# Fitting a minibinder to a MerR-type domain

A tyrosine on one of the target's helices, directly after an arginine, is the landmark of this binding site. The target is an HTH (helix-turn-helix) MerR-type domain-containing protein from Microbulbifer, and the binder is an 81-residue helical minibinder.

Target sequence: MTIRIGAVASETGVPASTIRYYEQLGLLPGVTRTAGGSRRYSEQAVLRLQMIRALQALGFSLEQMQVFFQDEGGDLEHEQVLTAIDGQLESLHELIKSLQTKHRALKGIWALLEKTWEAGRCMADDELQALVGSVLPTIHDKS

Starting binder: MTIEERVKFIVENISDPKKVSEALEAIPDEELVEVMKLVAQSLTDEQKKQVYQLAKENPNSDFEVIATAIDDELKEEALLQ

In silico complex, binder last:
């Protein structure tokens, strides 16, 4: 069974322009045309579209996906896929560490402010300096 | 309409969702990848930031495909250098 691009966009939440772009990049199988020139998309194309969106959300590029979705004939393609996944796992690991650091810093700020305000006092200059140092690493030294 | 004219129109109107959407719909299939590549190459850094922000605010909009093209162009430039 095949469906039109408008139905694909509605079903998947992907804009028609993006679906066309993926198609022209060669990422979608089973795309056909009616006699009137209208695009028709197979169930395989819809599944592939959902897979592309999932991989994008995990940080893979469309160029990497062109490699992943090529003919399944070579062992080299499998190694390239595994290497790309390993790289993304490492990137996610670093992101998790960064988020955990920010979460701990924010919890510390919350606790310090709560304690200071319950005592009815303003934060001392040295407390403020320590707070700034714990929240604003040198990555962005201008804000 | 030429590819150059399509690229110029999109870049000049990058902040207007309706004009961008209409321009993208008008692109013939065979020109789409080339037009998107040239748009990504022609946008300033400020315009690219604007596209990313608009795509984030409107996740199912035509700004998404432009953001995707920008990402692809940055990776291609890295390979050539």
């Amino acid at each position: 069974m095949t469906i039109r691009i408008g139905a694909v966009a509605s079903e998947t939440g992907v804009p028609a322009s993006t679906i066309r772009y993926y198609e022209q990049l060669g990422l979608l199988p089973g795309v056909t045309r009616t006699a009137g020139g209208s695009r028709r998309y197979s169930e395989q194309a819809v599944l592939r579209l959902q897979m592309i969106r999932a991989l994008q959300a995990l940080g893979f590029s469309l160029e990497q996906m062109q490699v992943f979705f090529q003919d399944e004939g070579g062992d080299l393609e499998h190694e390239q896929v595994l290497t790309a996944i390993d790289g993304q796992l490492e990137s996610l690991h670093e992101l998790i560490k960064s988020l955990q650091t920010k979460h701990r810093a924010l919890k510390g700020i919350w606790a310090l402010l709560e304690k200071t305000w319950e005592a009815g006092r303003c934060m001392a200059d040295d407390e403020l300096q320590a707070l700034v140092g714990s929240v604003l690493p040198t990555i962005h030294d201008k804000s | 309409m030429t590819i150059e004219e399509r690229v110029k129109f999109i870049v000049e109107n990058i902040s207007d969702p309706k004009k961008v959407s209409e321009a993208l719909e008008a692109i013939p299939d065979e020109e789409l990848v080339e037009v998107m590549k040239l748009v990504a190459q022609s946008l300033t850094d400020e315009q690219k930031k604007q596209v990313y922000q608009l795509a984030k605010e409107n996740p199912n909009s035509d700004f998404e495909v432009i953001a995707t093209a920008i990402d692809d162009e940055l990776k291609e430039e890295a390979l050539l250098q």

All structures here are modelled, and every effect on binding is predicted from them rather than measured.

That tyrosine is the target's Y21, and the arginine is R20. Binder helices 3 and 5 provide most of the starting interface. Every replacement is in the binder, and each mutant is built from and compared with the baseline, the best design so far.

## P28T, M36H, K75Q and L79R

Q: What happens with P28T in a loop, M36H in helix 3, and K75Q and L79R in helix 5?

A: Predicted binding is greatly reduced, and the mutant has no reliable pose. In the baseline, M36 rests against target Y21 and K75 against target S61, while P28 and L79 make little contact. A polar histidine may suit the aromatic ring less than methionine does, but no replacement can be blamed individually. The baseline stays.

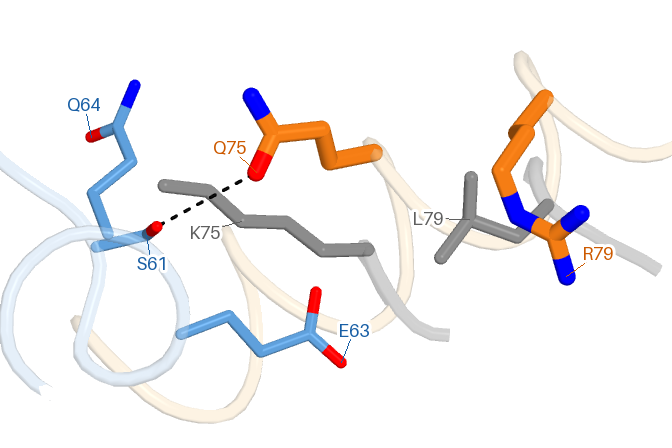
K75Q and L79R near target S61, E63 and Q64, with old side chains gray, new ones orange and target residues blue. Dashes in these pictures mark polar contacts in a single prediction; the text counts only contacts that most of the models share.

## D62W

Q: How does D62W in helix 5 affect binding?

A: It is predicted to weaken binding and is dropped. D62 hydrogen-bonds to target S17, whereas tryptophan only leans against it. New contacts with target P15, G59 and E63 appear elsewhere, but apparently do not make up for leaving the serine hydroxyl without its partner.

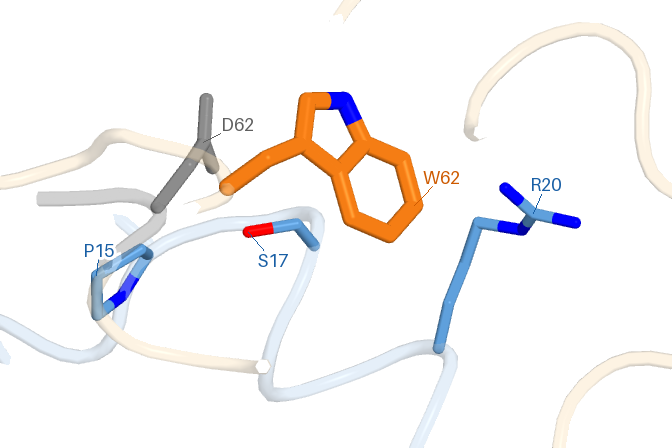
D62W with target P15, S17 and R20.

## L32R, E64Y, A69I and K75Y

Q: What follows from L32R in helix 3, with E64Y, A69I and K75Y in helix 5?

A: Predicted binding is much weaker, with no dependable placement, so the baseline holds. L32 nestles against target R20, Y21 and Q24, and an arginine there might be repelled by R20. E64Y also removes the charge that pairs with target R53. Either could matter, as could the rings and branches introduced at 75 and 69.

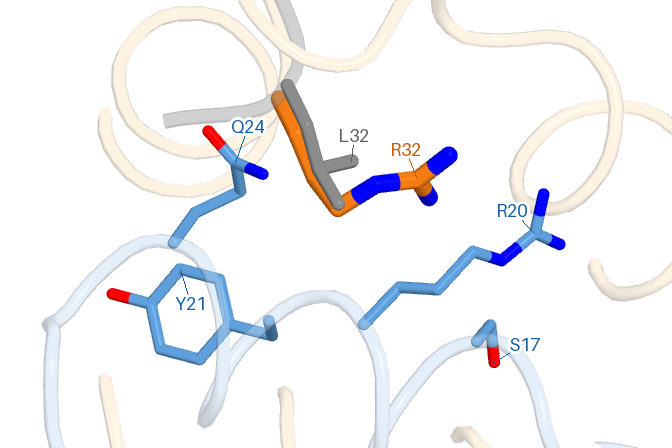
L32R with target S17, R20, Y21 and Q24.

## D29A and V33L

Q: What do D29A and V33L do in helix 3?

A: The pair is predicted to be strongly deleterious and is discarded; the binding pose becomes uncertain. D29 forms salt bridges with target R20, R33 and R39, which alanine cannot do. V33 fits against target Y21, Q24 and L25, where leucine might be crowded. Lost charge is a plausible cause, but the effects are not separated.

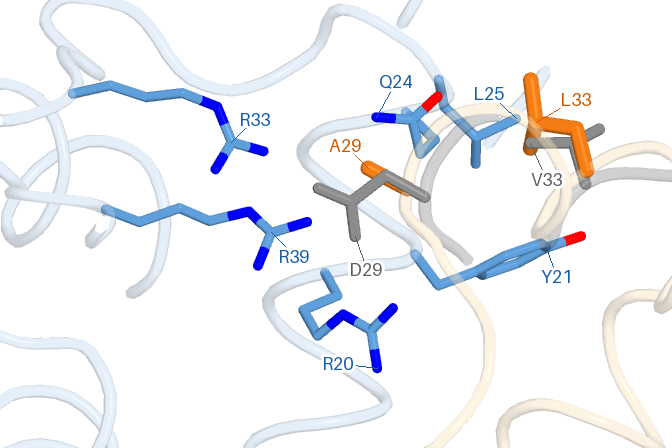
D29A and V33L with target R20, Y21, Q24, L25, R33 and R39.

## E25D, D29L, P59L and V65T

Q: How does the binder fare with E25D in helix 2, D29L in helix 3, P59L in a loop and V65T in helix 5?

A: Predicted binding is reduced, no convincing pose emerges, and the baseline stands. Leucine cannot supply the salt bridges of D29. Threonine resembles valine in shape but adds a hydroxyl where V65 meets target S17, T18 and Y21. E25 and P59 have little contact to lose, which makes the other replacements likelier causes.

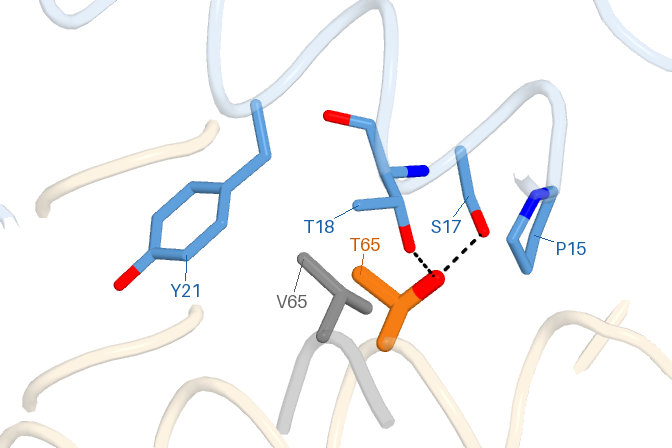
V65T with target P15, S17, T18 and Y21.

## I27V

Q: What is the effect of I27V, in the loop before helix 3?

A: It is predicted to be roughly neutral and is not adopted. Both residues hydrogen-bond to target R20 through their backbone, which probably explains why trimming the side chain matters little.

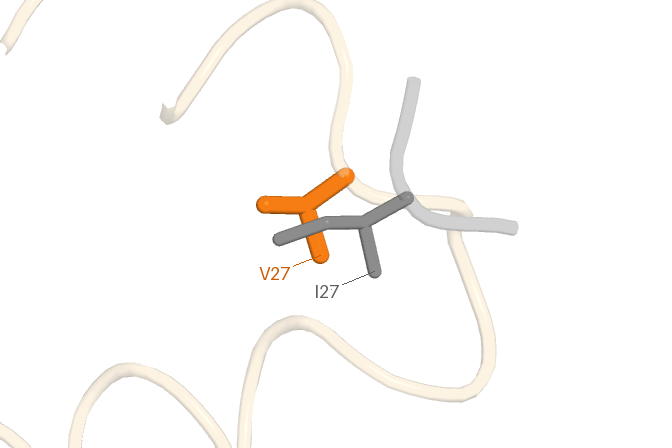
I27V, with no target residue close enough to be drawn.

## S61A

Q: What comes of S61A, in the loop before helix 5?

A: Predicted binding is essentially unchanged, and so is the baseline. Binder S61 only grazes target P15, and alanine makes no lasting contact, so this hydroxyl seems dispensable.

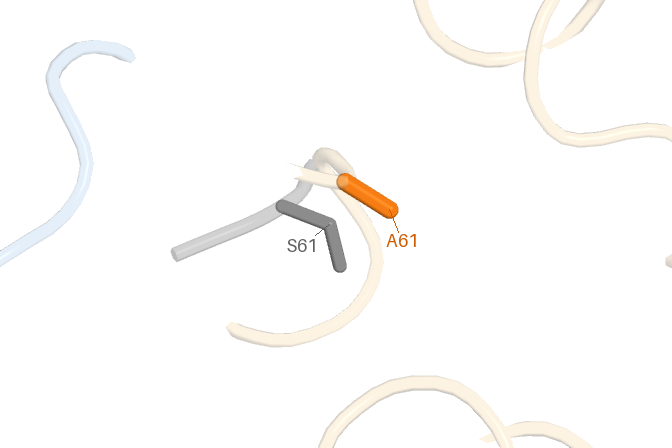
S61A, with the old binder laid onto the new pose and no target residue near enough to be drawn.

## P28Y, D29E, N60D and T68Q

Q: What happens when the loop replacements P28Y and N60D join D29E in helix 3 and T68Q in helix 5?

A: They are predicted to impair binding severely and are rejected, with no trustworthy pose to inspect. Glutamate preserves the charge of D29 but reaches farther, perhaps fitting the target's arginines poorly. Glutamine likewise puts a longer polar group where T68 meets target Y21 and L62. Keeping an acid at 29 is not enough in this combination.

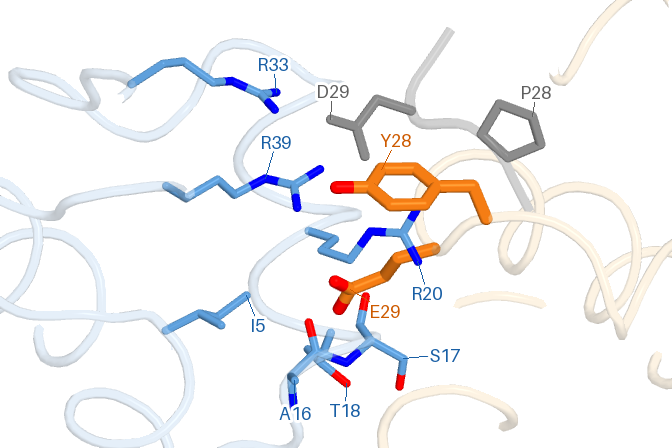
D29E and P28Y, laid onto the earlier design's pose, with target I5, A16, S17, T18, R20, R33 and R39.

## P28W, L32D, A69W and D72F

Q: What results from P28W in a loop, L32D in helix 3, and A69W and D72F in helix 5?

A: Predicted binding is far weaker, and the model cannot place the binder with confidence. L32D puts a charge where leucine covers target Y21. The new aromatic rings may also crowd the places where P28, A69 and D72 approach target R20, Y21 and L62, respectively. None is carried forward.

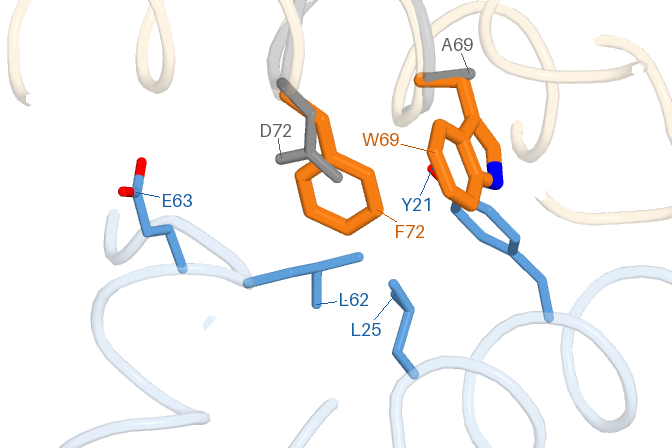
D72F and A69W, laid onto the earlier design's pose, with target Y21, L25, L62 and E63.

## E25V, L32Y, E64P and D72L

Q: How do E25V in helix 2, L32Y in helix 3, and E64P and D72L in helix 5 play out?

A: The set is predicted to be deleterious, so the baseline remains. Y32 keeps leucine's contacts and hydrogen-bonds to the backbone of target S17, V25 gains a backbone bond to target R20, and L72 still touches target L62. However, P64 loses the salt bridge to target R53, and binder V33 leaves target Y21. These losses, or proline's strain on a helix, may outweigh the gains.

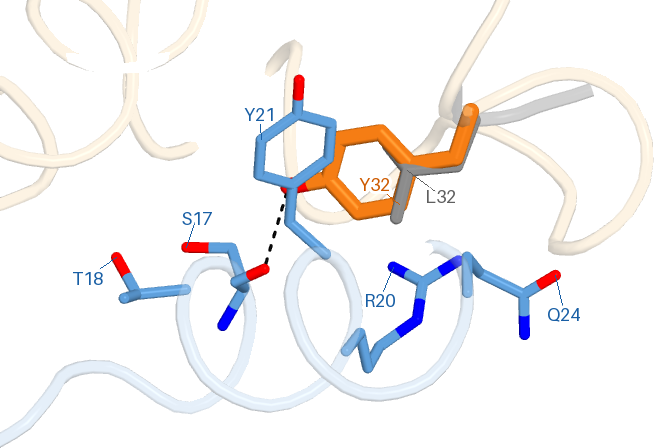
L32Y with target S17, T18, R20, Y21 and Q24.

## L24A, E25L, E30M and A69E

Q: What about L24A and E25L in helix 2, E30M in helix 3 and A69E in helix 5?

A: A large reduction in binding is predicted, the pose is unresolved, and the mutant is set aside. L24 bonds to target R20 through its backbone, which alanine could also do, and the other positions only brush the target. The contacts therefore offer no clear explanation, though a charge beside target Y21 may be unwelcome.

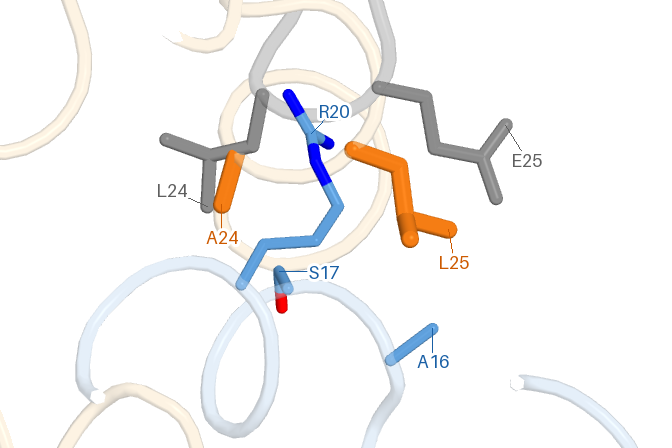
E25L and L24A with target A16, S17 and R20.

## L24V

Q: What does L24V do in helix 2?

A: Predicted binding is improved, and this mutant becomes the baseline. Valine loses the backbone hydrogen bond to target R20 and only skims target S17 and R20, while binder N60 eases away from target G13. The contacts do not explain the gain.

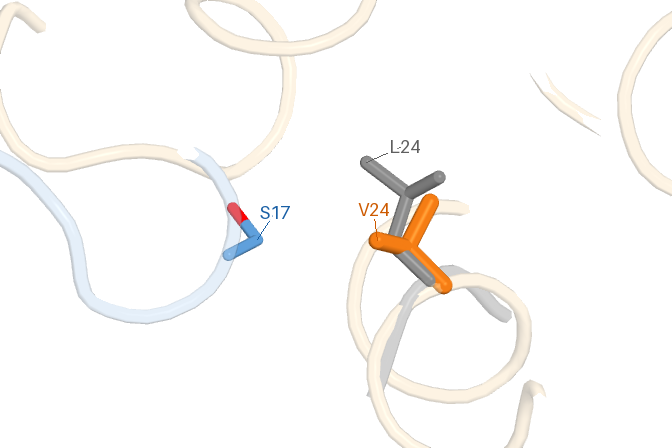
L24V beside target S17.

## E34A and T68V

Q: How does binding respond to E34A in helix 3 and T68V in helix 5?

A: The pair is predicted to strengthen binding, and both join the baseline. Position 34 has no consistent target contact either way. Position 68 stays against target Y21, with a methyl replacing the hydroxyl, which plausibly suits the ring better. Binder E64 gains a hydrogen bond to target T18, and K75 one to the backbone of target Q56. Neither replacement is tested alone.

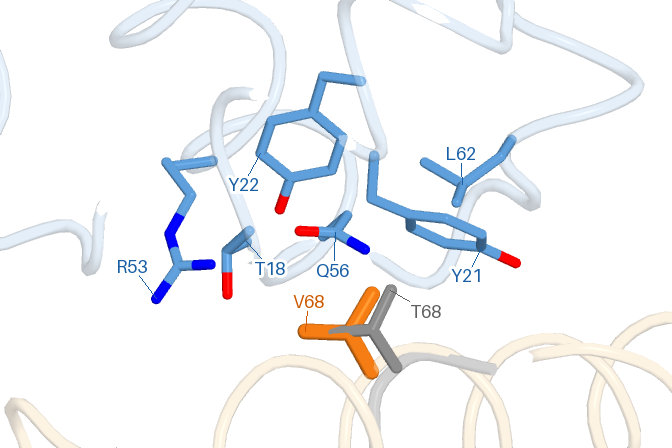
T68V with target T18, Y21, Y22, R53, Q56 and L62.

## D62L

Q: What is the result of D62L in helix 5?

A: Predicted binding is weaker, so aspartate stays. Like tryptophan, leucine touches target S17 without hydrogen-bonding to it. Side chains of quite different size give the same outcome, which suggests that the missing polar interaction matters more than bulk.

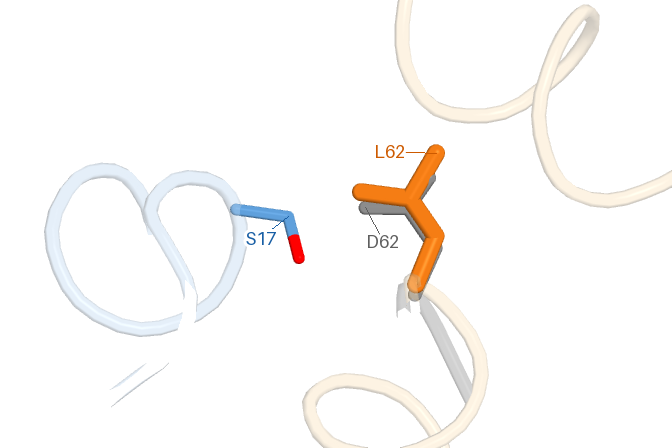
D62L beside target S17.

## N60F

Q: What happens with N60F, in the loop before helix 5?

A: Predicted binding is about unchanged, and the replacement is not kept. N60 lightly brushes target G13 and P15, while phenylalanine settles against G13. Binder K75 also gains contact with target F60. Extra contact at these edges appears to add little.

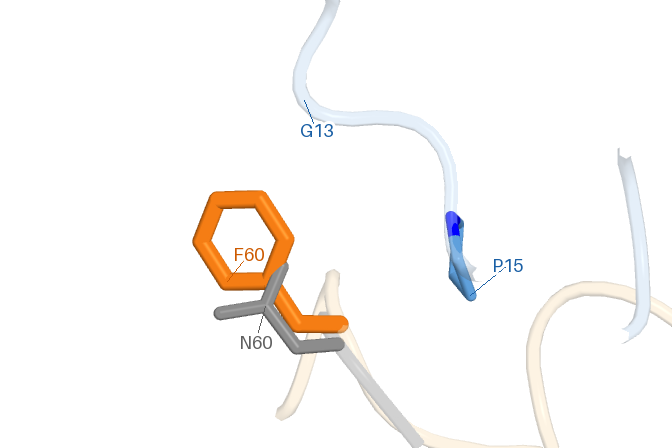
N60F with target G13 and P15.

## P59S, D62E, V68A and K75P

Q: What follows from P59S in a loop, with D62E, V68A and K75P in helix 5?

A: Together they are predicted to weaken binding greatly, and the baseline holds. E62 keeps the hydrogen bond to target S17, but A68 no longer reaches target Y21. P75 loses lysine's contacts with target Q56, G59 and S61, and may distort the helix. Binder E64 also loses its bond to target T18. The damage plausibly comes from this loosening along helix 5.

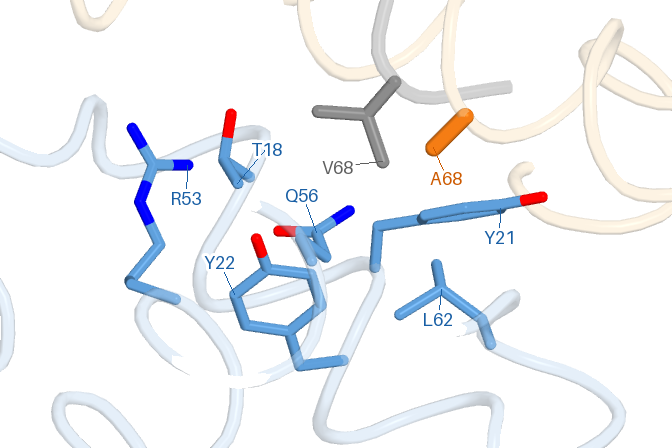
V68A with target T18, Y21, Y22, R53, Q56 and L62.

## Y52F, N60G, E64D and E73H

Q: How does the binder fare with Y52F in helix 4, N60G in a loop, and E64D and E73H in helix 5?

A: The combination is predicted to be beneficial and becomes the baseline. Positions 52 and 73 remain off the interface, and G60 only grazes target P15. D64 retains glutamate's hydrogen bond to target T18 and salt bridge to target R53. Binder V68 now reaches target Y22 and K75 bonds to the backbone of target F60, although L32 leaves target Q24. The shorter acid may seat helix 5 better, but the credit cannot be divided.

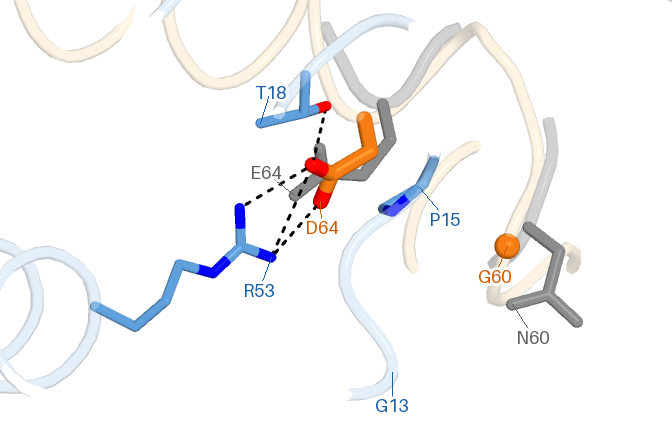
E64D and N60G with target G13, P15, T18 and R53.

## A69G and D72N

Q: What do A69G and D72N do in helix 5?

A: The predicted effect is about neutral, so neither is adopted. Glycine, like alanine, makes only glancing contact with target Y21. N72 lies against target L62 and hydrogen-bonds to its backbone just as D72 does, suggesting that this contact needs no charge.

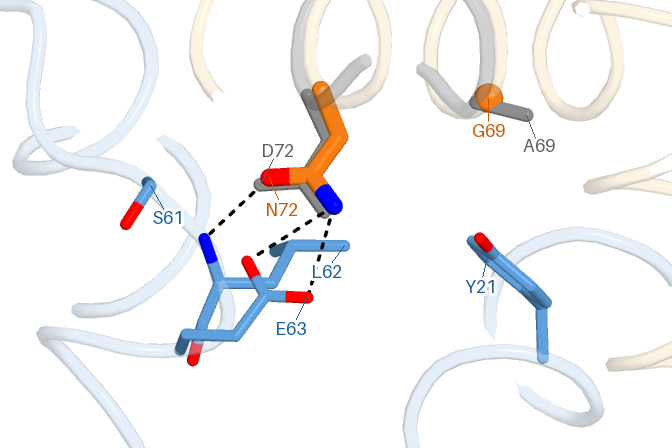
D72N and A69G with target Y21, S61, L62 and E63.

## The resulting design

The best design carries L24V, E34A, Y52F, N60G, E64D, T68V and E73H. Its modelled interface is confident, and its predicted binding is much stronger than the starting binder's.

Final binder: MTIEERVKFIVENISDPKKVSEAVEAIPDEELVAVMKLVAQSLTDEQKKQVFQLAKENPGSDFDVIAVAIDDHLKEEALLQ

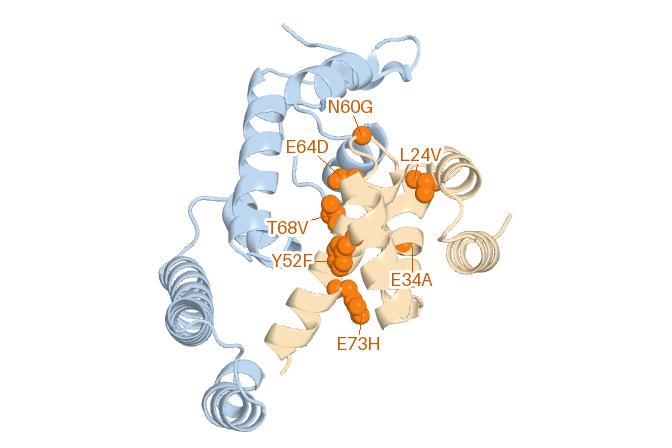
The final complex, with the target pale blue, the binder pale orange and side chains that differ from the start as orange spheres.

## What this target wants

The predictions favor nonpolar side chains around target Y21, supplied by binder L32, V33, M36, V65 and V68, with polar partners at the rim. Binder D29 meets target R20, R33 and R39, while a short acid at 64 joins target T18 and R53. Position 62 does best with aspartate's hydrogen bond to target S17. Farther along, aspartate or asparagine at 72 and lysine at 75 hold the target backbone around Q56 to L62. The binder's own backbone at 27 engages target R20, with either isoleucine or valine.

The predictions argue most directly against hydrophobic residues at 62. They also discourage replacing D29, placing charges beside target Y21, shrinking V68 and putting proline into helix 5, although those warnings come from combined replacements. Loop positions 60 and 61 appear tolerant, and added contacts alone do not ensure stronger predicted binding.